# Refining a nanobody against a Tsukamurella thiol-disulfide isomerase

The nanobody covers a surface of the Tsukamurella thiol-disulfide isomerase made up of several strands, the side of a helix, a short turn and the N-terminus. Acidic side chains lie among hydrophobic ones across this patch.

Target sequence: MAVITLLTREGCGMCARAHDELTALRAEVPFDYEQVDVDAPGNTELRGEYGDMLPVVLLDGSTHSYWEVDVRRLRADLAT

Starting nanobody: QVQLVESGGGLVQAGGSLRLSCAASGRTDSIISMGWFRQAPGKEREFVAAINYILNRPYYADSVKGRFTISRDNAKNTVYLQMNSLKPEDTAVYYCAASTLFGNVRRAEGYDYWGQGTQVTVSS

Predicted complex (target, then binder):
């Protein structure tokens, strides 16, 4: 089963919207879902790589979108 | 450059266990993820398991989830595949792979370095 990872930060309004969109999509398409706080201890590399582009959606570790959820493209990629 | 050497393959009866190891050498500080793929005769290479080093997150093919566990030695450049409850359909050559890029861990195209493989044979 595909894994969707949402990279997020506390107090990020766009991240909260991305979470809501992914939660809604999960009701239609099965996937494992996790959120990762880029500011949590141990996440220095994530913060360095993605911290200016939040929210970030990863599909099985690959960058799928920045700043938003590309719901149509993500649904299509999950169907394969 | 990165070199990968697999070990731990062999012959085992169904229901048994094996532990594969993959030792990485060379420019190992550039590795983003490591994975295991397998190929049976006449079949396409298929994903088994991977670990993303940045997320510290394992990934599994549905066919092995709950039976196989991928892990790594944080002090060493070694990745392990613990294979439990082995079935005859697990018979294949198992390949270790490493990626220095942020690619999809389930796809072979996401990996730039490959080992030579180790045979696993599960008998009835």
């Amino acid at each position: 089963m595909a894994v969707i990872t949402l990279l997020t930060r506390e107090g990020c309004g766009m991240c909260a919207r991305a979470h809501d969109e992914l939660t809604a999509l999960r009701a239609e398409v099965p996937f494992d879902y996790e959120q990762v706080d880029v500011d949590a201890p141990g996440n220095t590399e994530l913060r360095g790589e993605y911290g200016d582009m939040l929210p970030v959606v990863l599909l099985d570790g690959s960058t799928h979108s920045y700043w938003e959820v590309d719901v149509r493209r993500l649904r299509a990629d999950l169907a394969t | 450059q990165v070199q990968l050497v697999e070990s731990g393959g062999g012959l085992v009866q169904a229901g048994g266990s094996l532990r594969l190891s993959c030792a990485a050498s060379g420019r190992t500080d550039s590795i983003i993820s490591m994975g295991w793929f397998r190929q049976a005769p006449g079949k396409e290479r298929e994903f088994v398991a991977a670990i993303n080093y940045i997320l510290n997150r394992p990934y599994y093919a549905d066919s092995v989830k709950g039976r196989f566990t991928i892990s790594r030695d944080n002090a060493k450049n070694t990745v392990y595949l613990q294979m439990n409850s082995l079935k005859p359909e697990d018979t294949a050559v198992y390949y270790c792979a490493a990626s220095t890029l942020f690619g999809n861990v389930r796809r072979a195209e996401g990996y730039d370095y490959w080992g030579q493989g180790t045979q696993v044979t599960v008998s009835s």

All structures and effects on binding described here are computed predictions, not laboratory measurements. Numbering is sequential along each chain and follows no antibody scheme. Each variant is built on the best design so far, called the parent, and compared with it.

## 1. Isoleucine 54 to leucine

Following the mutation of isoleucine 54 to leucine, the target is predicted to be bound better than by the parent. Both side chains at this CDR2 position rest against Glu45 and Leu46 of the target helix, so the contacts do not explain the gain. Leucine is carried forward.

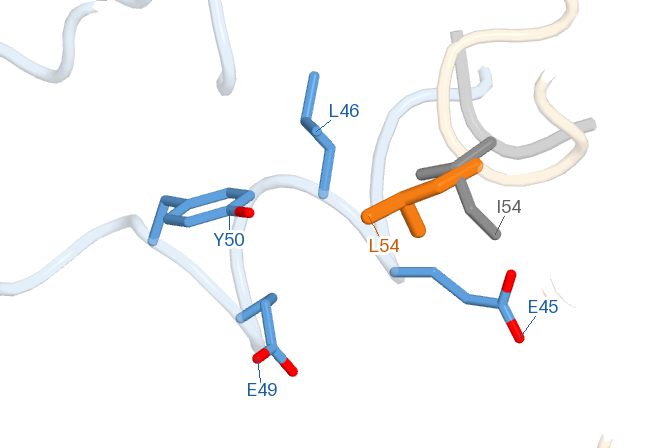
Isoleucine 54 to leucine beside target Glu45 and Leu46, with the old side chain gray, the new one orange and target residues blue. Dashes in these pictures mark polar contacts in a single prediction; the text counts only contacts that most of the models share.

## 2. Arginine 106 to glycine

Here changing arginine 106 to glycine sharply lowers predicted binding. This CDR3 arginine forms a salt bridge with target Asp60 and a hydrogen bond to the backbone of target Met1. Glycine has no side chain to do either, and the variant cannot be placed reliably on the target. The parent stays.

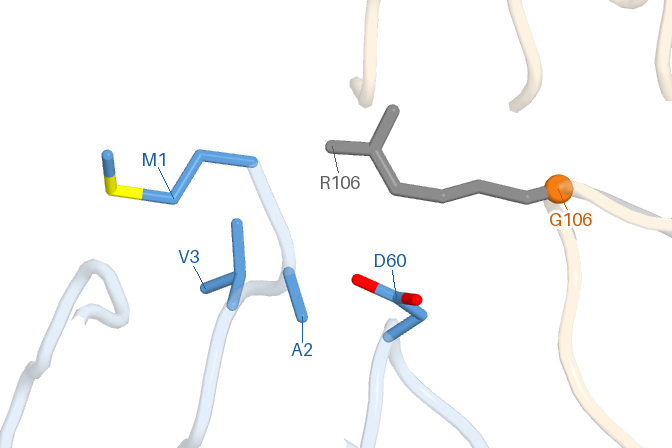
Arginine 106 to glycine near target Met1 and Asp60.

## 3. Asparagine 104 to serine, arginine 106 to lysine

With asparagine 104 changed to serine and arginine 106 to lysine, modelled binding goes down steeply. Asn104 only grazes target Leu59, Asp60 and Ser62, so suspicion falls on position 106, where lysine keeps the charge but lacks arginine's branched set of hydrogen-bond donors. The paired mutations and the variant's uncertain placement leave that unproven. Neither is kept.

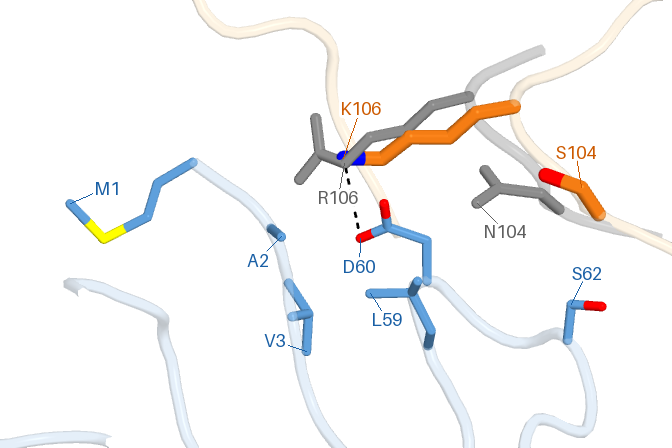
Asparagine 104 to serine and arginine 106 to lysine, with target Met1, Asp60 and Ser62.

## 4. Asparagine 52 to serine

The model estimates that mutating asparagine 52 to serine leaves binding about the same. In CDR2, the asparagine just brushes target Gly61 and the serine makes no lasting contact, so there is apparently little to lose. The parent is retained.

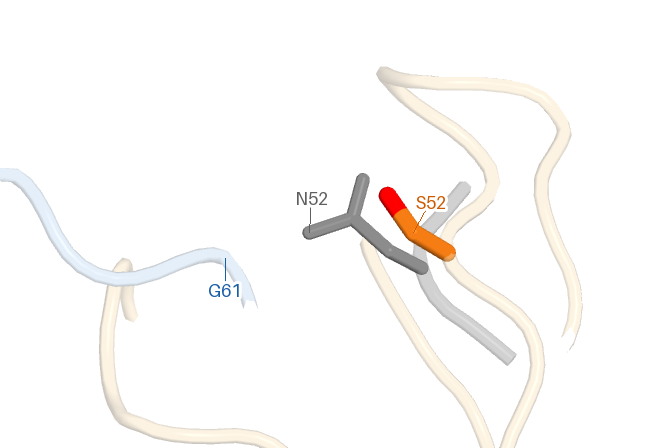
Asparagine 52 to serine beside target Gly61.

## 5. Phenylalanine 102 to aspartate

The variant with phenylalanine 102 changed to aspartate is a far stronger predicted binder than the parent. The CDR3 ring lies against target Glu49. Aspartate gives that up, keeps a backbone hydrogen bond to target Ser62, and hydrogen-bonds to both the backbone and side chain of target Thr63. A short acceptor seems well matched to these donors, despite the acidic surroundings.

Elsewhere, binder Tyr59 gains a hydrogen bond to the backbone of target Gly61, while binder Arg57 loses its packing against target Glu34. This variant becomes the parent.

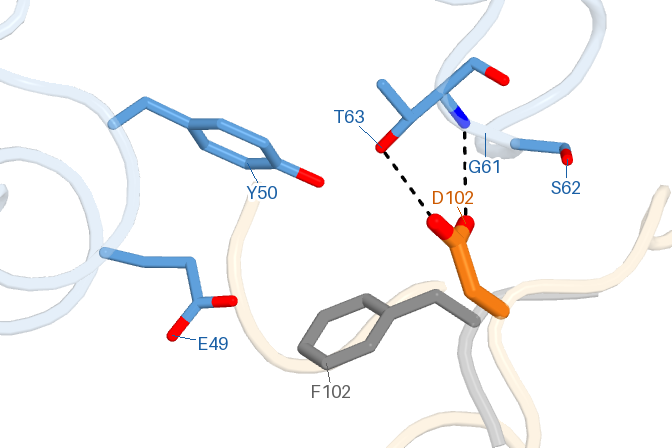
Phenylalanine 102 to aspartate among target Glu49, Ser62 and Thr63.

## 6. Leucine 55 to tyrosine

After leucine 55 is changed to tyrosine, the target is expected to be bound less well. The CDR2 leucine nestles against target Leu46 and Leu58; tyrosine keeps Leu46 but trades Leu58 for Val36. This hydrophobic spot probably prefers a compact aliphatic group, and leucine stays.

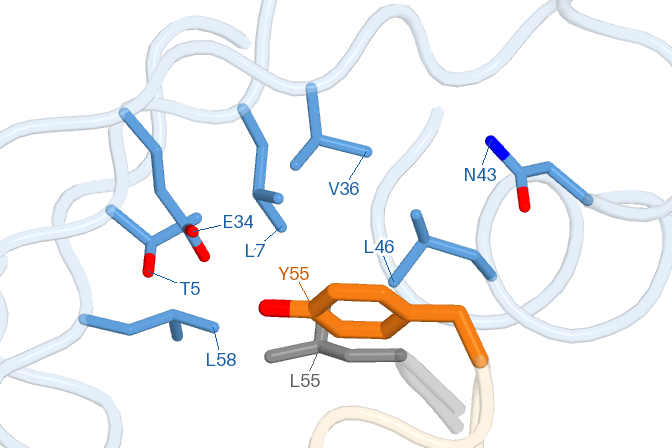
Leucine 55 to tyrosine, with target Val36, Leu46 and Leu58.

## 7. Leucine 55 to histidine, valine 105 to arginine

Together, leucine 55 to histidine and valine 105 to arginine greatly lower computed binding. No dependable arrangement of the complex emerges. Histidine would bring polarity to the target leucines, and arginine might disturb CDR3 where Val105 pairs backbone to backbone with target Asp60. Either could be responsible, and both are dropped.

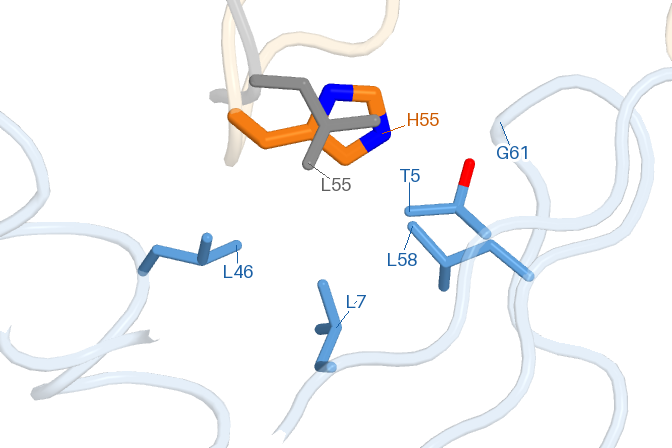
Leucine 55 to histidine near target Leu46 and Leu58.

## 8. Arginine 57 to tyrosine, aspartate 102 to glutamine

On mutating arginine 57 to tyrosine and aspartate 102 to glutamine, predicted binding goes down. Tyr57 lies against target Val3 and Glu34 but cannot form arginine's salt bridge to the latter. Gln102 hydrogen-bonds to target Tyr50 in place of Ser62 and Thr63. Both losses plausibly contribute, and the parent stands.

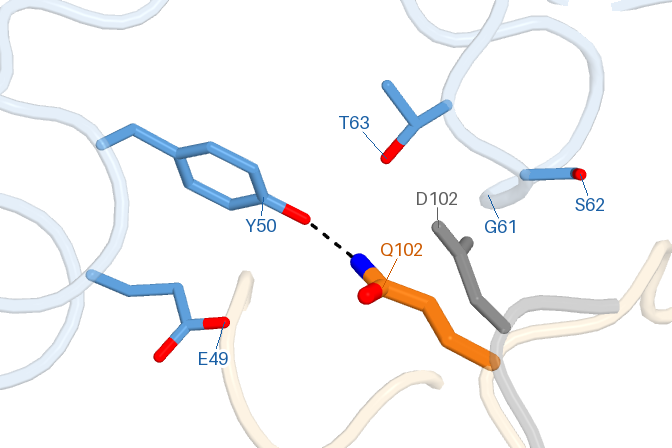
Aspartate 102 to glutamine, with target Tyr50, Ser62 and Thr63.

## 9. Isoleucine 32 to tryptophan, glycine 110 to serine

By the model's estimate, isoleucine 32 to tryptophan with glycine 110 to serine boosts binding. The CDR1 tryptophan lightly touches target Glu49 and Tyr50, where isoleucine has no stable contact. Position 110 in CDR3 has none before or after, and binder Asp102 loses its backbone hydrogen bond to target Ser62. These shifts do not clearly account for the gain, and both mutations pass into the parent.

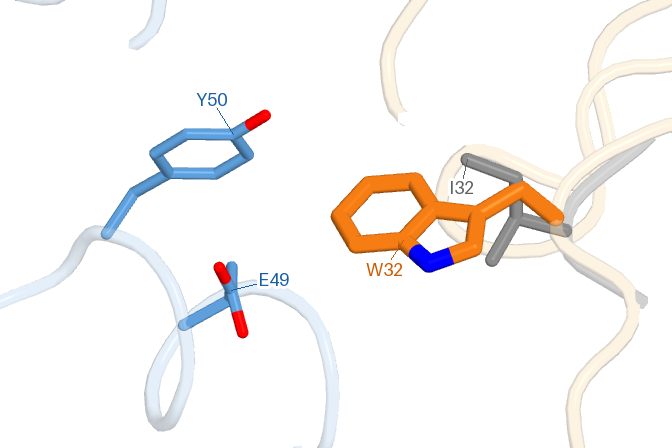
Isoleucine 32 to tryptophan beside target Glu49 and Tyr50.

## 10. Asparagine 104 to aspartate, arginine 106 to glutamate

The variant carrying asparagine 104 to aspartate and arginine 106 to glutamate is a far weaker predicted binder. In the parent, both residues sit against target Asp60. The mutations remove the salt bridge and would bring two carboxylates up to a third, so repulsion is likely, although the variant's position is too uncertain to show it. Neither goes forward.

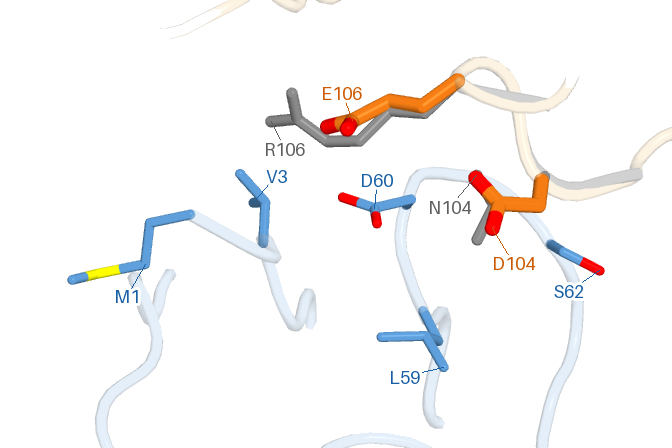
Asparagine 104 to aspartate and arginine 106 to glutamate, laid onto the parent's pose near target Met1 and Asp60.

## 11. Asparagine 52 to histidine, leucine 101 to arginine

Following the mutations of asparagine 52 to histidine and leucine 101 to arginine, the target is predicted to be bound better. His52 settles against target Gly61 and hydrogen-bonds to its backbone, whereas neither residue at CDR3 position 101 engages the target steadily. Binder Arg57 regains its packing with target Glu34, and binder Leu54 draws away from target Leu46 and Tyr50. Histidine offers the more visible explanation, but its effect is not isolated. Both mutations are kept.

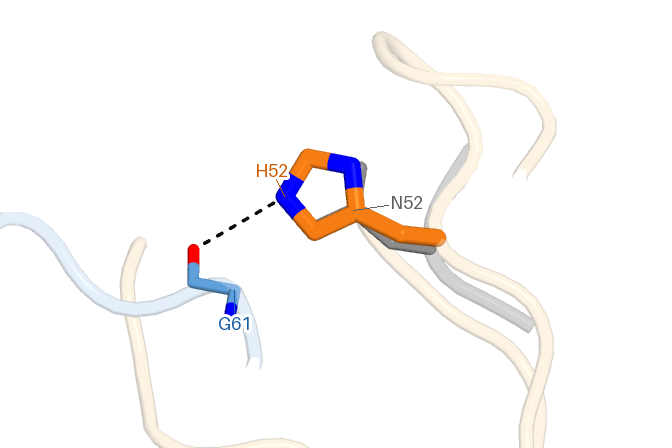
Asparagine 52 to histidine beside target Gly61.

## 12. Leucine 54 to aspartate

Here mutating leucine 54 to aspartate lowers modelled binding severely. Leucine lies along target Glu45 and Glu49, while aspartate puts a negative charge near Glu45, probably replacing packing with repulsion. Binder Trp32 also loses contact with target Glu49. Leucine remains.

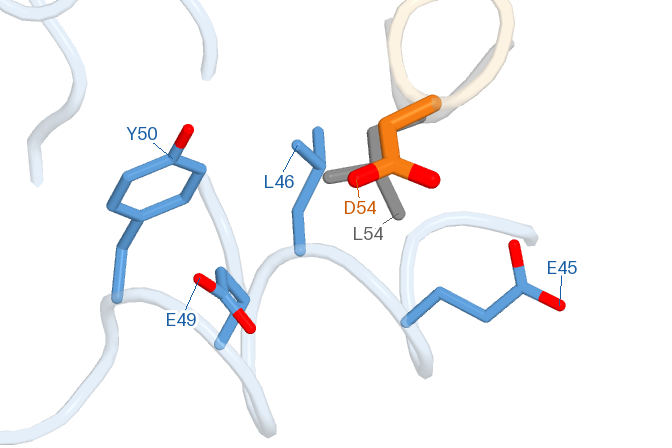
Leucine 54 to aspartate, with target Glu45 and Glu49.

## 13. Arginine 101 to histidine

When arginine 101 is changed to histidine, predicted binding more or less stays put. Neither holds a contact with the target, and the result suggests that a full positive charge matters little here. The parent keeps arginine.

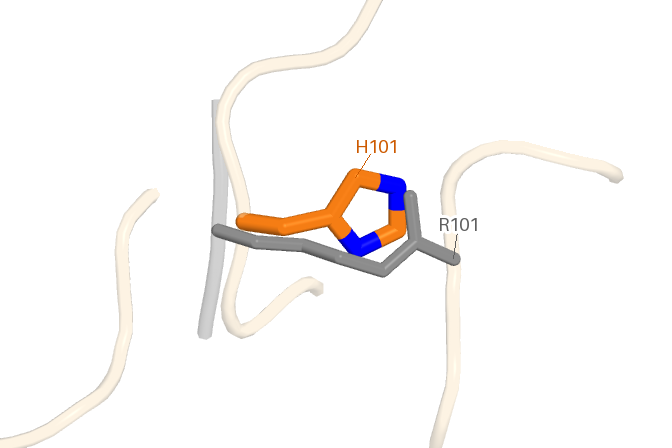
Arginine 101 to histidine, with no target residue close enough to draw.

## 14. Aspartate 102 to tyrosine

The model estimates that changing aspartate 102 to tyrosine diminishes binding. Like the original phenylalanine, the ring leans on target Glu49, and the hydrogen bonds to target Ser62 and Thr63 disappear. Binder Leu54 recovers contact with target Leu46 and Tyr50, apparently without making up the loss. Aspartate stays.

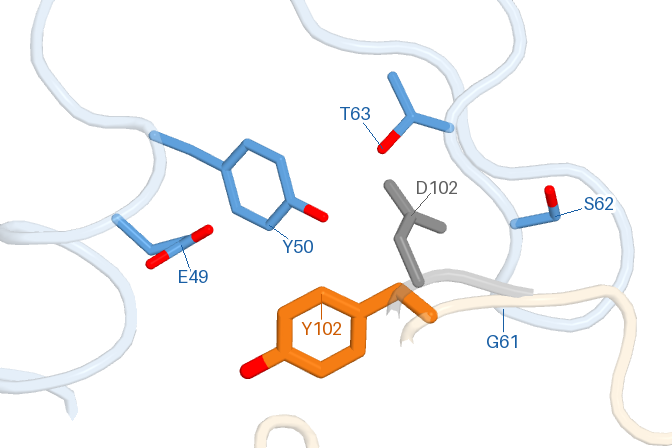
Aspartate 102 to tyrosine among target Glu49, Ser62 and Thr63.

## 15. Tyrosine 59 to glutamate

With tyrosine 59 mutated to glutamate, the nanobody is a much weaker predicted binder than the parent. The CDR2 tyrosine covers target Val3 and Asp60 and hydrogen-bonds to the Gly61 backbone. Glutamate loses these contacts and sits close to Asp60, which presumably repels it. The variant is set aside.

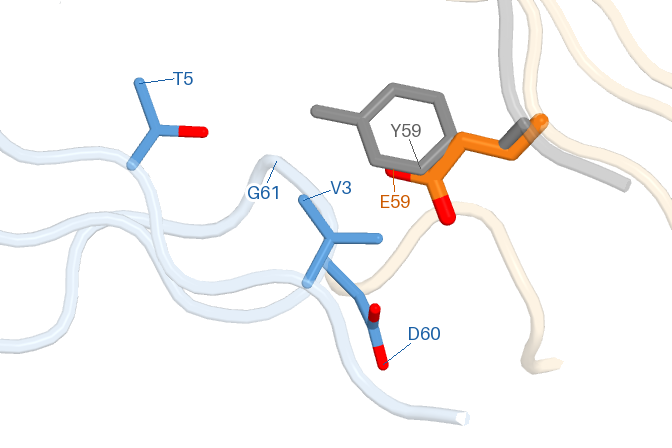
Tyrosine 59 to glutamate near target Val3, Asp60 and Gly61.

## 16. Tryptophan 32 to glycine

After tryptophan 32 is changed to glycine, the target is expected to be bound about as well as before. The ring's contact with target Glu49 goes, while binder Leu54 regains target Leu46 and Tyr50. Either these changes offset each other or the tryptophan contributes little. The parent is unchanged.

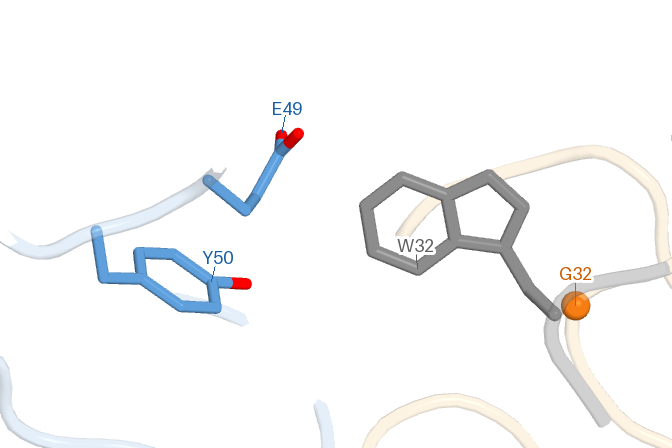
Tryptophan 32 to glycine beside target Glu49 and Tyr50.

## 17. Tyrosine 59 to tryptophan

Here changing tyrosine 59 to tryptophan keeps computed binding roughly steady. The larger ring covers target Val3, Asp60 and Gly61, and hydrogen-bonds to Asp60 instead of the Gly61 backbone. In the binder's framework, Asp62 loses its hydrogen bond to the backbone of target Met1, and Lys65 its salt bridge to target Asp32. Either aromatic side chain seems to serve, and tyrosine stays.

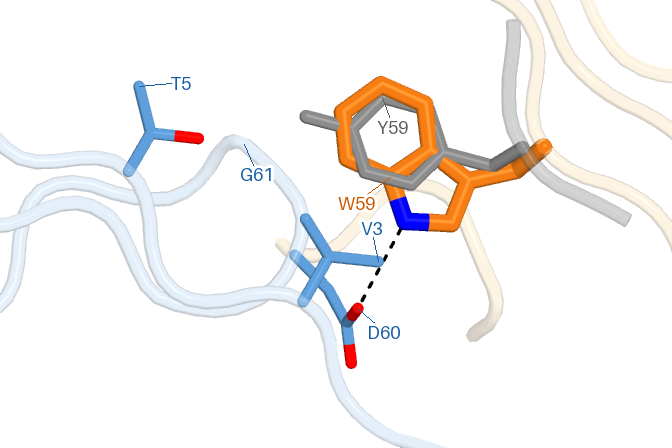
Tyrosine 59 to tryptophan, with target Val3, Asp60 and Gly61.

## The final design

Variant 11 is the best overall, with a confidently modelled interface and far better predicted binding than the starting nanobody. Its new residues are Trp32, His52, Leu54, Arg101, Asp102 and Ser110.

Final sequence: QVQLVESGGGLVQAGGSLRLSCAASGRTDSIWSMGWFRQAPGKEREFVAAIHYLLNRPYYADSVKGRFTISRDNAKNTVYLQMNSLKPEDTAVYYCAASTRDGNVRRAESYDYWGQGTQVTVSS

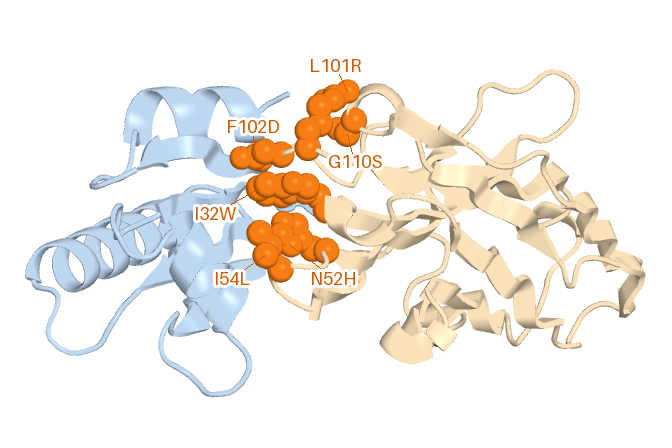
The final complex, with the target pale blue, the binder pale orange and side chains that differ from the start as orange spheres.

## What this target wants from a binder

The predictions favor a binder that surrounds the target's stretch from Asp60 to Thr63 with polar partners. Binder Arg106 supplies the salt bridge to Asp60, and every variant lacking it fares far worse. Binder Val105 adds backbone pairing, and position 59 suits an aromatic hydrogen-bond donor, tyrosine or tryptophan. At 102, aspartate bonded to target Thr63 is favored over either ring tried. Binder His52 may help at target Gly61, though it appears only in a paired mutation.

Beside this stretch, the predictions favor binder leucines at 54, along the helix, and at 55, against target Leu46 and Leu58. The salt bridge from binder Arg57 to target Glu34 is probably worth keeping, while binder positions 32 and 101 look tolerant.

The changes to avoid are polar rings at 55 and acidic side chains facing target Glu45 or Asp60. On this acidic surface, an added carboxylate appears to help only where hydrogen-bond donors are in place to receive it.